Side-chain substitutions in a minibinder against a bacterial EndoU nuclease domain

The site on this bacterial EndoU nuclease domain-containing protein poses a problem of mixed chemistry. Its β-strands and flanking loops present nonpolar side chains beside charged and polar groups, so a binder must cover the former without depriving the latter of water or a partner. The structures described here are computed, and every effect on binding is likewise a prediction rather than a measurement.

Target sequence: MKEKILQGQRKVPKNELIGGHSSTINNSNTDFAVEVLSNNADGTKNVLFTKQFSDGNISKLKKSTLFPDSWNDEQILNSILEVGNAPAISTRLRDGATWHRKIVNNVEIDVLKIGDNLSSGYPTGTKNAPRPSGF

Starting binder, 78 residues: SPYANLSDKDLKRIEIYLQGIHKLLRAARAGKITEEAVAEVMADVERANKEAGVGPLTPKQQQELLDLAAELIRKANQ

This is the structural model for those sequences.
Amino acid sequence: MKEKILQGQRKVPKNELIGGHSSTINNSNTDFAVEVLSNNADGTKNVLFTKQFSDGNISKLKKSTLFPDSWNDEQILNSILEVGNAPAISTRLRDGATWHRKIVNNVEIDVLKIGDNLSSGYPTGTKNAPRPSGF
Amino acid sequence: SPYANLSDKDLKRIEIYLQGIHKLLRAARAGKITEEAVAEVMADVERANKEAGVGPLTPKQQQELLDLAAELIRKANQ
């Protein structure tokens, strides 16, 4: 789960990525290449990025919103846990996933859970973002 | 949406541009980042864009790629 949220997880056998929201996703990190499309008022960034895997293959282009550069990975994970502990806003019918949303240090964060397990965690990039699909 | 105005050609051009960034970063990591290596990456990117029919790098992309390359060369010379 930490790799999925922070660095992005490869969806084998394809080169698609799931997740990837860490501020360490930048052009100074040799595993990533990043195009910043916009800088958001809360310090998050909307990007397109690719990740180079250990076998040398490069991922398909991933759309993502990154946590602020001032947030380290520990702060990101702790904030996601805090949001996941808030009461669920809604439950998705097809798989029973719960949606949680909270503003932590000026960043609006969505967390999806299946049971007690985190499934996803990401910044929305704006306040009062649309509901995630299915919720 | 920050993505809504990006055509399929825009997305492909960005993908090729990011491949150029990966090449620069890998060259630097291997201790092989030189003006000649940068010129080769720039030529590879433009050739790939032409072959894909997606148009040349935008001025912003070109400047960002050259700025990254200059920074990597400066660090290699420290």

The binder meets the site mainly through its N-terminal loop and first helix. Each mutant is built on, and compared with, the current lead, initially the starting binder. All substitutions are in the binder.

1. L6V shortens a loop leucine that rests against the target's Leu37. For this mutant, the predicted binding affinity holds steady, and the lead is unchanged. Val6 only grazes Leu37, and the binder's Arg29 loses a hydrogen bond to the target's Thr30, so some loosening here appears tolerable.

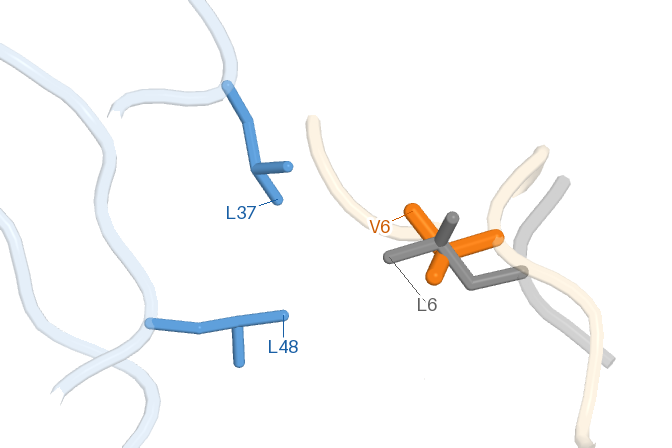
Close-up of L6V near Leu37 and Leu48, with the old side chain gray, the new one orange and target residues blue. Throughout, dashed lines are the polar contacts of just the one model drawn; only those that persist from model to model count as bonds in the text.

2. L25F replaces a first-helix leucine that lies against the target's Thr30. The calculations indicate that it favors complex formation, and this mutant becomes the current lead. Phe25 covers both Thr30 and Asn27, probably because a broad ring spans more of this loop. The binder's Glu15 and Arg29 also gain hydrogen bonds to the target's Leu61 backbone and Gln52, respectively, while its Leu18 reaches Thr50.

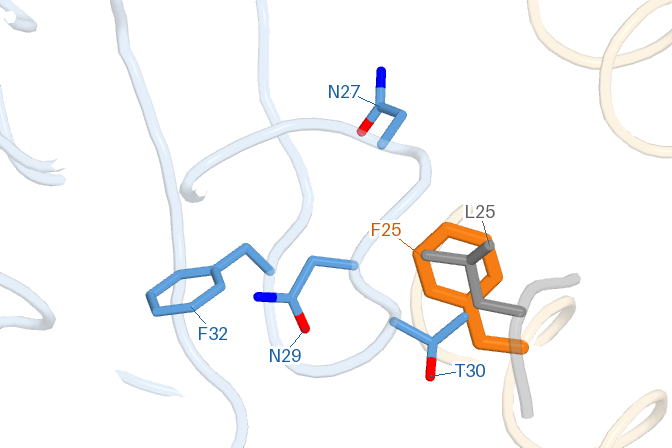
L25F beside target residues Asn27, Asn29, Thr30 and Phe32.

3. L6Y and I21M alter residues that touch the target's Leu37 and Ala33, respectively. The model suggests that the pair leaves affinity about where it was, and neither is retained. Tyr6 keeps the Leu37 contact, and the longer Met21 adds Asn27 to Ala33 without evident benefit.

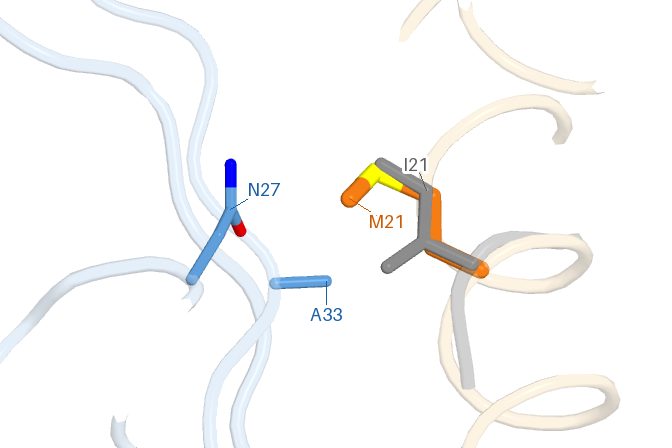
I21M with target residues Asn27 and Ala33.

4. Y3D removes a loop tyrosine that lies against the target's Leu37, Leu48 and Lys63 and hydrogen-bonds to the backbone of Val47 and Ser64. The accompanying L18M changes a helix residue contacting the target's Ala33, Val34, Phe49 and Thr50. As long as both are included, the binder is expected to fall far behind the current lead. Asp3 retains only Leu37, and the neighboring Pro2 and Leu6 lose their contacts, whereas Met18 touches more of the target than leucine does. Loss of the ring is the likelier cause, although the effects are not separated.

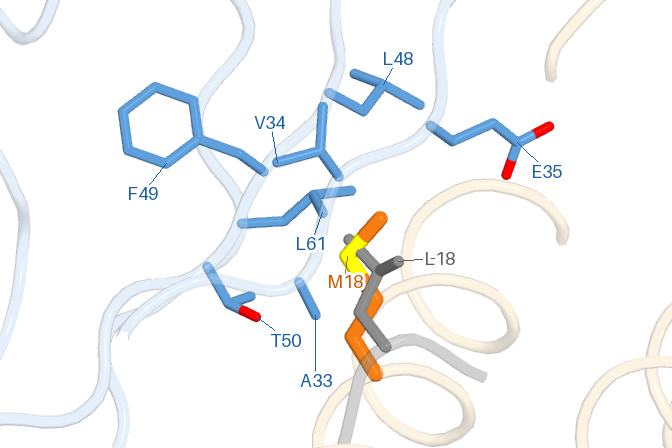
L18M among target residues including Ala33, Val34, Phe49 and Thr50.

5. Y3W enlarges that same ring, while Y17N replaces a helix tyrosine that barely reaches the target's Glu35. The mutant is predicted to engage the target about as strongly as the current lead, which stands. Trp3 keeps the tyrosine's packing partners and the bond to Val47, adds Asn46, and contacts Ser64 without a hydrogen bond. Asn17 makes no stable contact. Position 3 apparently has room for a larger aromatic.

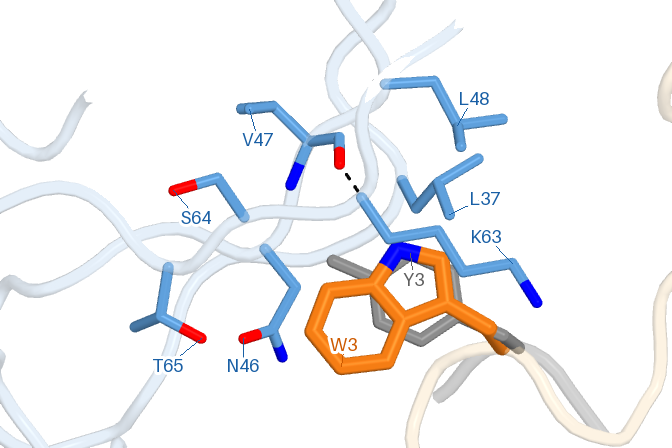
Y3W with target residues including Leu37, Asn46, Val47, Leu48 and Ser64.

6. L18K puts a charge where leucine meets the target's strands. H22S shortens a histidine that hydrogen-bonds to the target's Thr50 and also contacts Phe32, Ala33, Lys51, Gln52 and Ile58. With both in place, the binder is predicted to underperform the current lead by a wide margin. No reliable bound arrangement emerges, so new contacts cannot be assigned. Burying lysine against a largely nonpolar surface is plausibly costly, but the small serine may contribute.

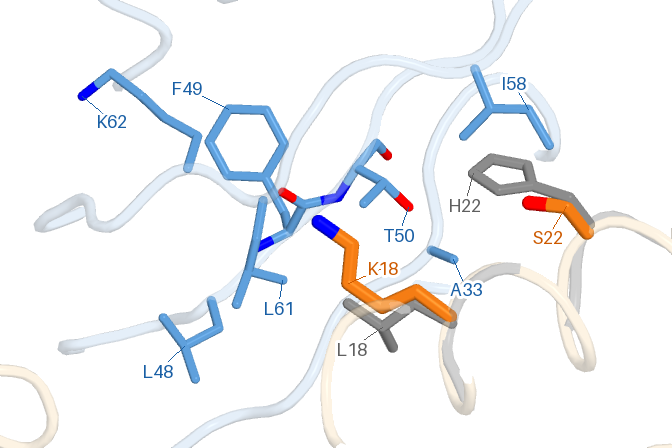
L18K and H22S laid onto the earlier design's pose, near target residues including Ala33, Phe49, Thr50 and Ile58.

7. I14R replaces a helix isoleucine seated against the target's Glu35 and Leu48. For this mutant, the computed affinity declines. Arg14 forms a salt bridge with Glu35 and still touches Leu48, but the binder's Leu6 leaves Leu37. The ion pair may not repay the cost of stripping water from a charge beside nonpolar residues.

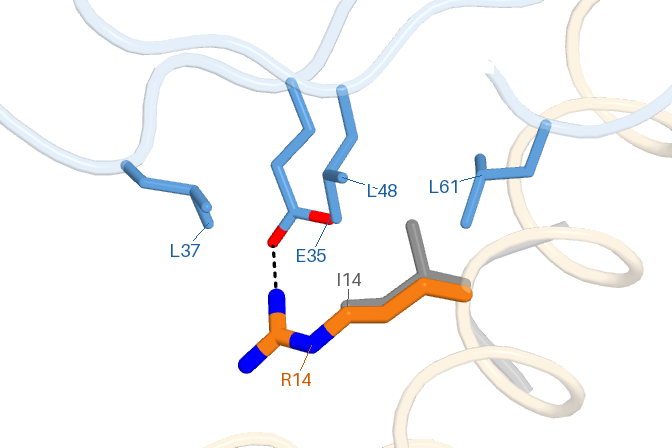
I14R with target residues Glu35, Leu37, Leu48 and Leu61.

8. L6A trims the side chain resting on the target's Leu37, and R26M replaces a helix arginine that skims the target's Gln52, Gly56 and Ile58. The calculations indicate that together they strongly disfavor complex formation. Met26 settles against Gln52, but Ala6 has no lasting contact, and the binder loses both the Pro2 contact with Asn46 and the hydrogen bonds of Tyr3. Alanine may be too small to support the loop, though it is not tested alone.

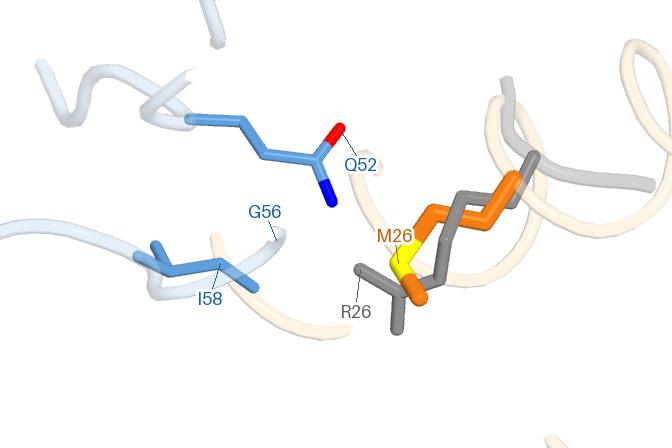
R26M near target residues Gln52, Gly56 and Ile58.

9. E15S removes a helix glutamate that lies against the target's Leu61 and bonds to its backbone, while R26L changes the lightly engaged arginine. The model suggests that affinity stays roughly where it was, and the lead is kept. Ser15 and Leu26 only brush Leu61 and Gln52, respectively, so neither original side chain seems essential.

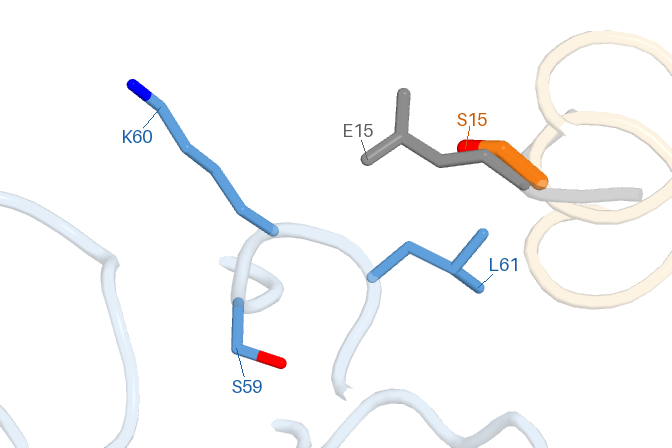
E15S near target residues Ser59, Lys60 and Leu61.

10. Y3F deletes the hydroxyl from the tyrosine that bonds to the target's Val47 and Ser64 backbone. With it included, the binder is expected to track the current lead closely, and it is not adopted. Phe3 forms neither hydrogen bond but contacts Leu37, Leu48, Lys63 and Ser64, implying that the ring supplies most of this position's value.

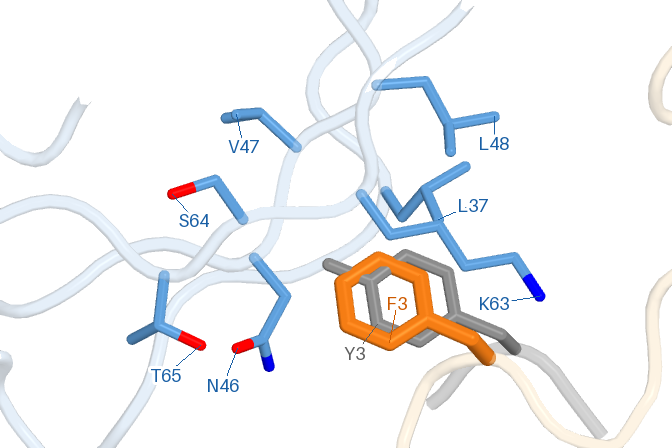
Y3F with target residues including Leu37, Val47, Leu48, Lys63 and Ser64.

11. Y3R exchanges the ring lying on the target's Leu37, Leu48 and Lys63 for a flexible cation. The mutant is predicted to engage the target less strongly than the current lead. Arg3 finds no stable partner, and the binder's Pro2 leaves Asn46. Arginine presumably suits the two leucines poorly, and Lys63 may repel it.

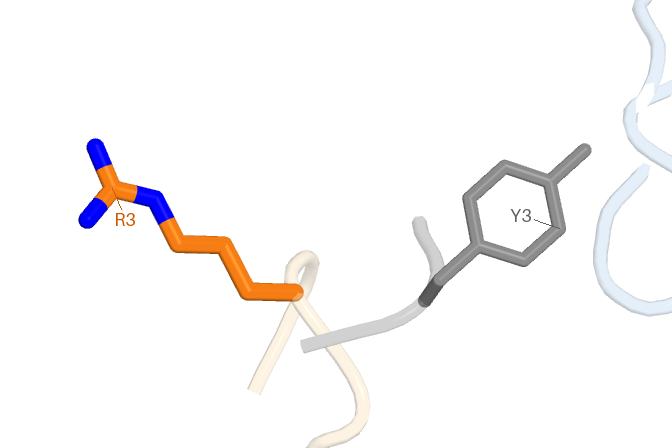
Y3R with the old binder laid onto the new pose, where no target residue is close enough to be drawn.

12. H22L replaces the histidine bonded to the target's Thr50 with a nonpolar residue. With it in place, the binder approximately matches the current lead in predicted affinity and does not displace it. Leu22 preserves the packing, from Phe32 to Ile58, without the hydrogen bonds. These appear dispensable when the space is filled, although shifts in neighboring contacts may compensate.

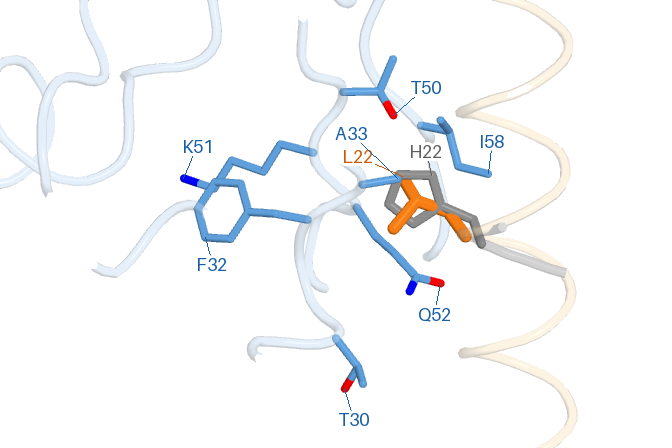
H22L among target residues including Phe32, Ala33, Thr50, Gln52 and Ile58.

13. P2L and L6W change loop residues that touch the target's Asn46 and Leu37, respectively. For this mutant, the predicted affinity declines sharply. Leu2 contacts Ser38 instead, and Trp6 remains on Leu37. The contacts scarcely explain so large a loss; the loop may miss proline's rigidity or be crowded by tryptophan.

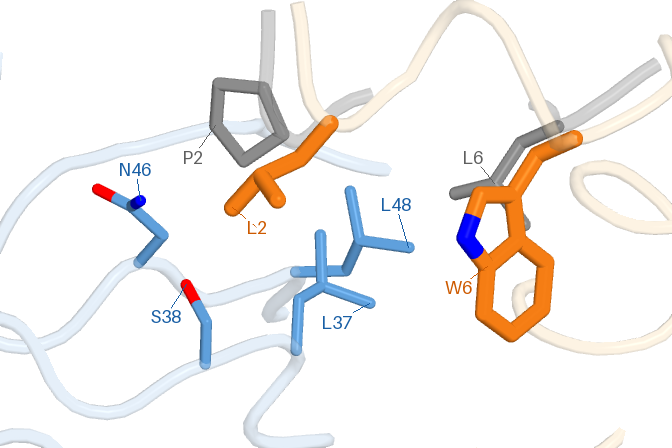
P2L and L6W near target residues Leu37, Ser38, Asn46 and Leu48.

14. L6M places an unbranched side chain where leucine meets the target's Leu37. The calculations indicate that it disfavors complex formation. Met6 reaches Leu48 as well as Leu37, while the binder's Phe25 loses Asn27 and its Arg26 bonds to the Gly56 backbone. These changes offer no clear explanation, though ordering a flexible methionine may carry a cost.

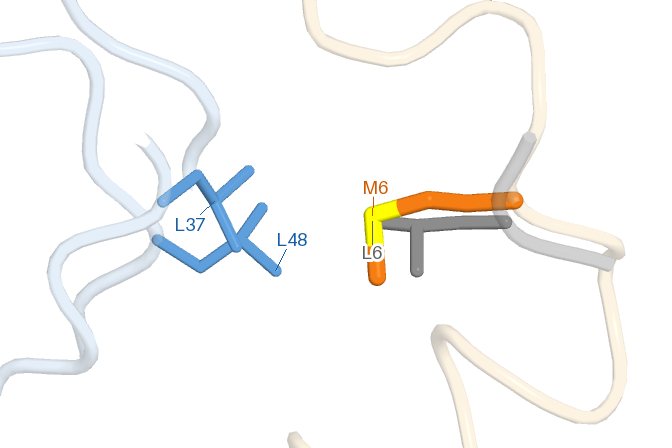
L6M with target residues Leu37 and Leu48.

15. Y17K replaces the tyrosine at the fringe of the target's Glu35, and H22N replaces the histidine bonded to the target's Thr50. The model suggests that the pair leaves affinity higher than before, and this mutant becomes the current lead. Lys17 lies against Glu35 and forms a salt bridge, while Asn22 keeps a hydrogen bond to Thr50 and packs only against Ile58. The binder's Leu68, in the third helix, gains Asn27, and its Glu15 leaves Leu61. Unlike I14R, Y17K adds an ion pair without giving up close nonpolar packing, which may explain the gain, but neither substitution is tested alone.

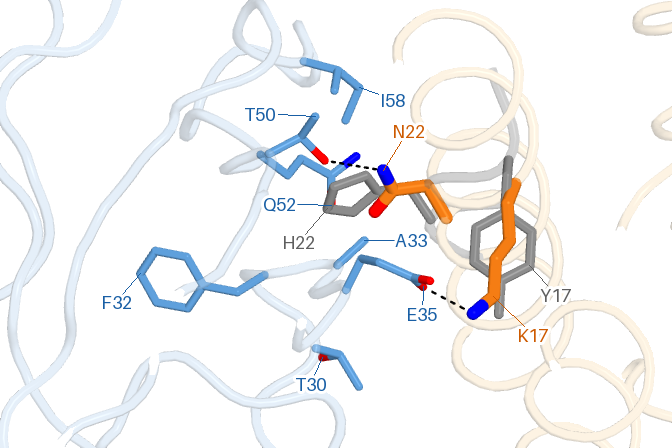
H22N and Y17K with target residues including Glu35, Thr50 and Ile58.

16. Y3F, now made in the new lead, again removes the hydroxyl from the tyrosine bonded to the target's Val47 and Ser64. With it included, the binder is expected to stay level with the current lead, so tyrosine is retained. Phe3 contacts Leu37, Asn46, Leu48, Lys63 and Ser64, and this packing again seems to suffice.

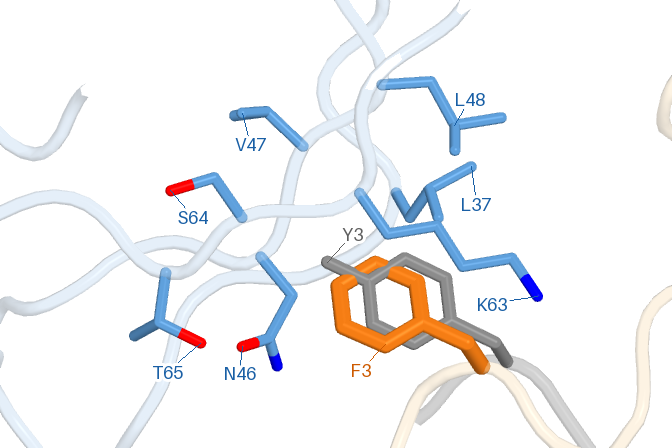
Y3F in the new lead, with target residues including Leu37, Asn46, Leu48 and Ser64.

The best design overall is mutant 15, which carries L25F, Y17K and H22N. It is predicted to bind far better than the starting binder, and its interface is modelled with confidence.

Final sequence: SPYANLSDKDLKRIEIKLQGINKLFRAARAGKITEEAVAEVMADVERANKEAGVGPLTPKQQQELLDLAAELIRKANQ

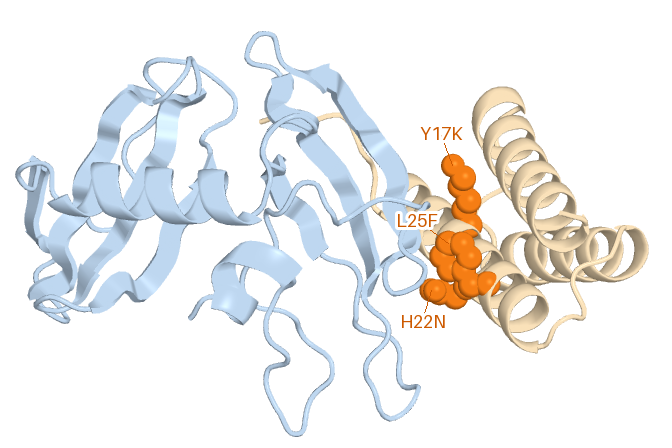
The whole final complex, with the target pale blue, the binder pale orange and side chains that differ from the start as orange spheres.

Against this target, the predictions favor an aromatic residue at binder position 3, over the target's Leu37 and Leu48; tyrosine, phenylalanine and tryptophan all appear to serve. Nearby, they support keeping Pro2 and Leu6, although valine and, in a double mutant, tyrosine are tolerated at position 6. Along the first helix, they favor nonpolar Ile14 and Leu18 on the target's strands and Phe25 over its Asn27 and Thr30. Position 22 accepts histidine or leucine, while the preferred combination is Asn22, bonded to the target's Thr50, with Lys17, paired with its Glu35.

The predictions argue against arginine at position 3 or 14 and methionine at position 6. The pairs Y3D with L18M, L18K with H22S, L6A with R26M, and P2L with L6W are also best avoided, though the blame within each is unresolved. Overall, the modelled interface favors well-fitted nonpolar and aromatic side chains, with charge added where it does not displace them.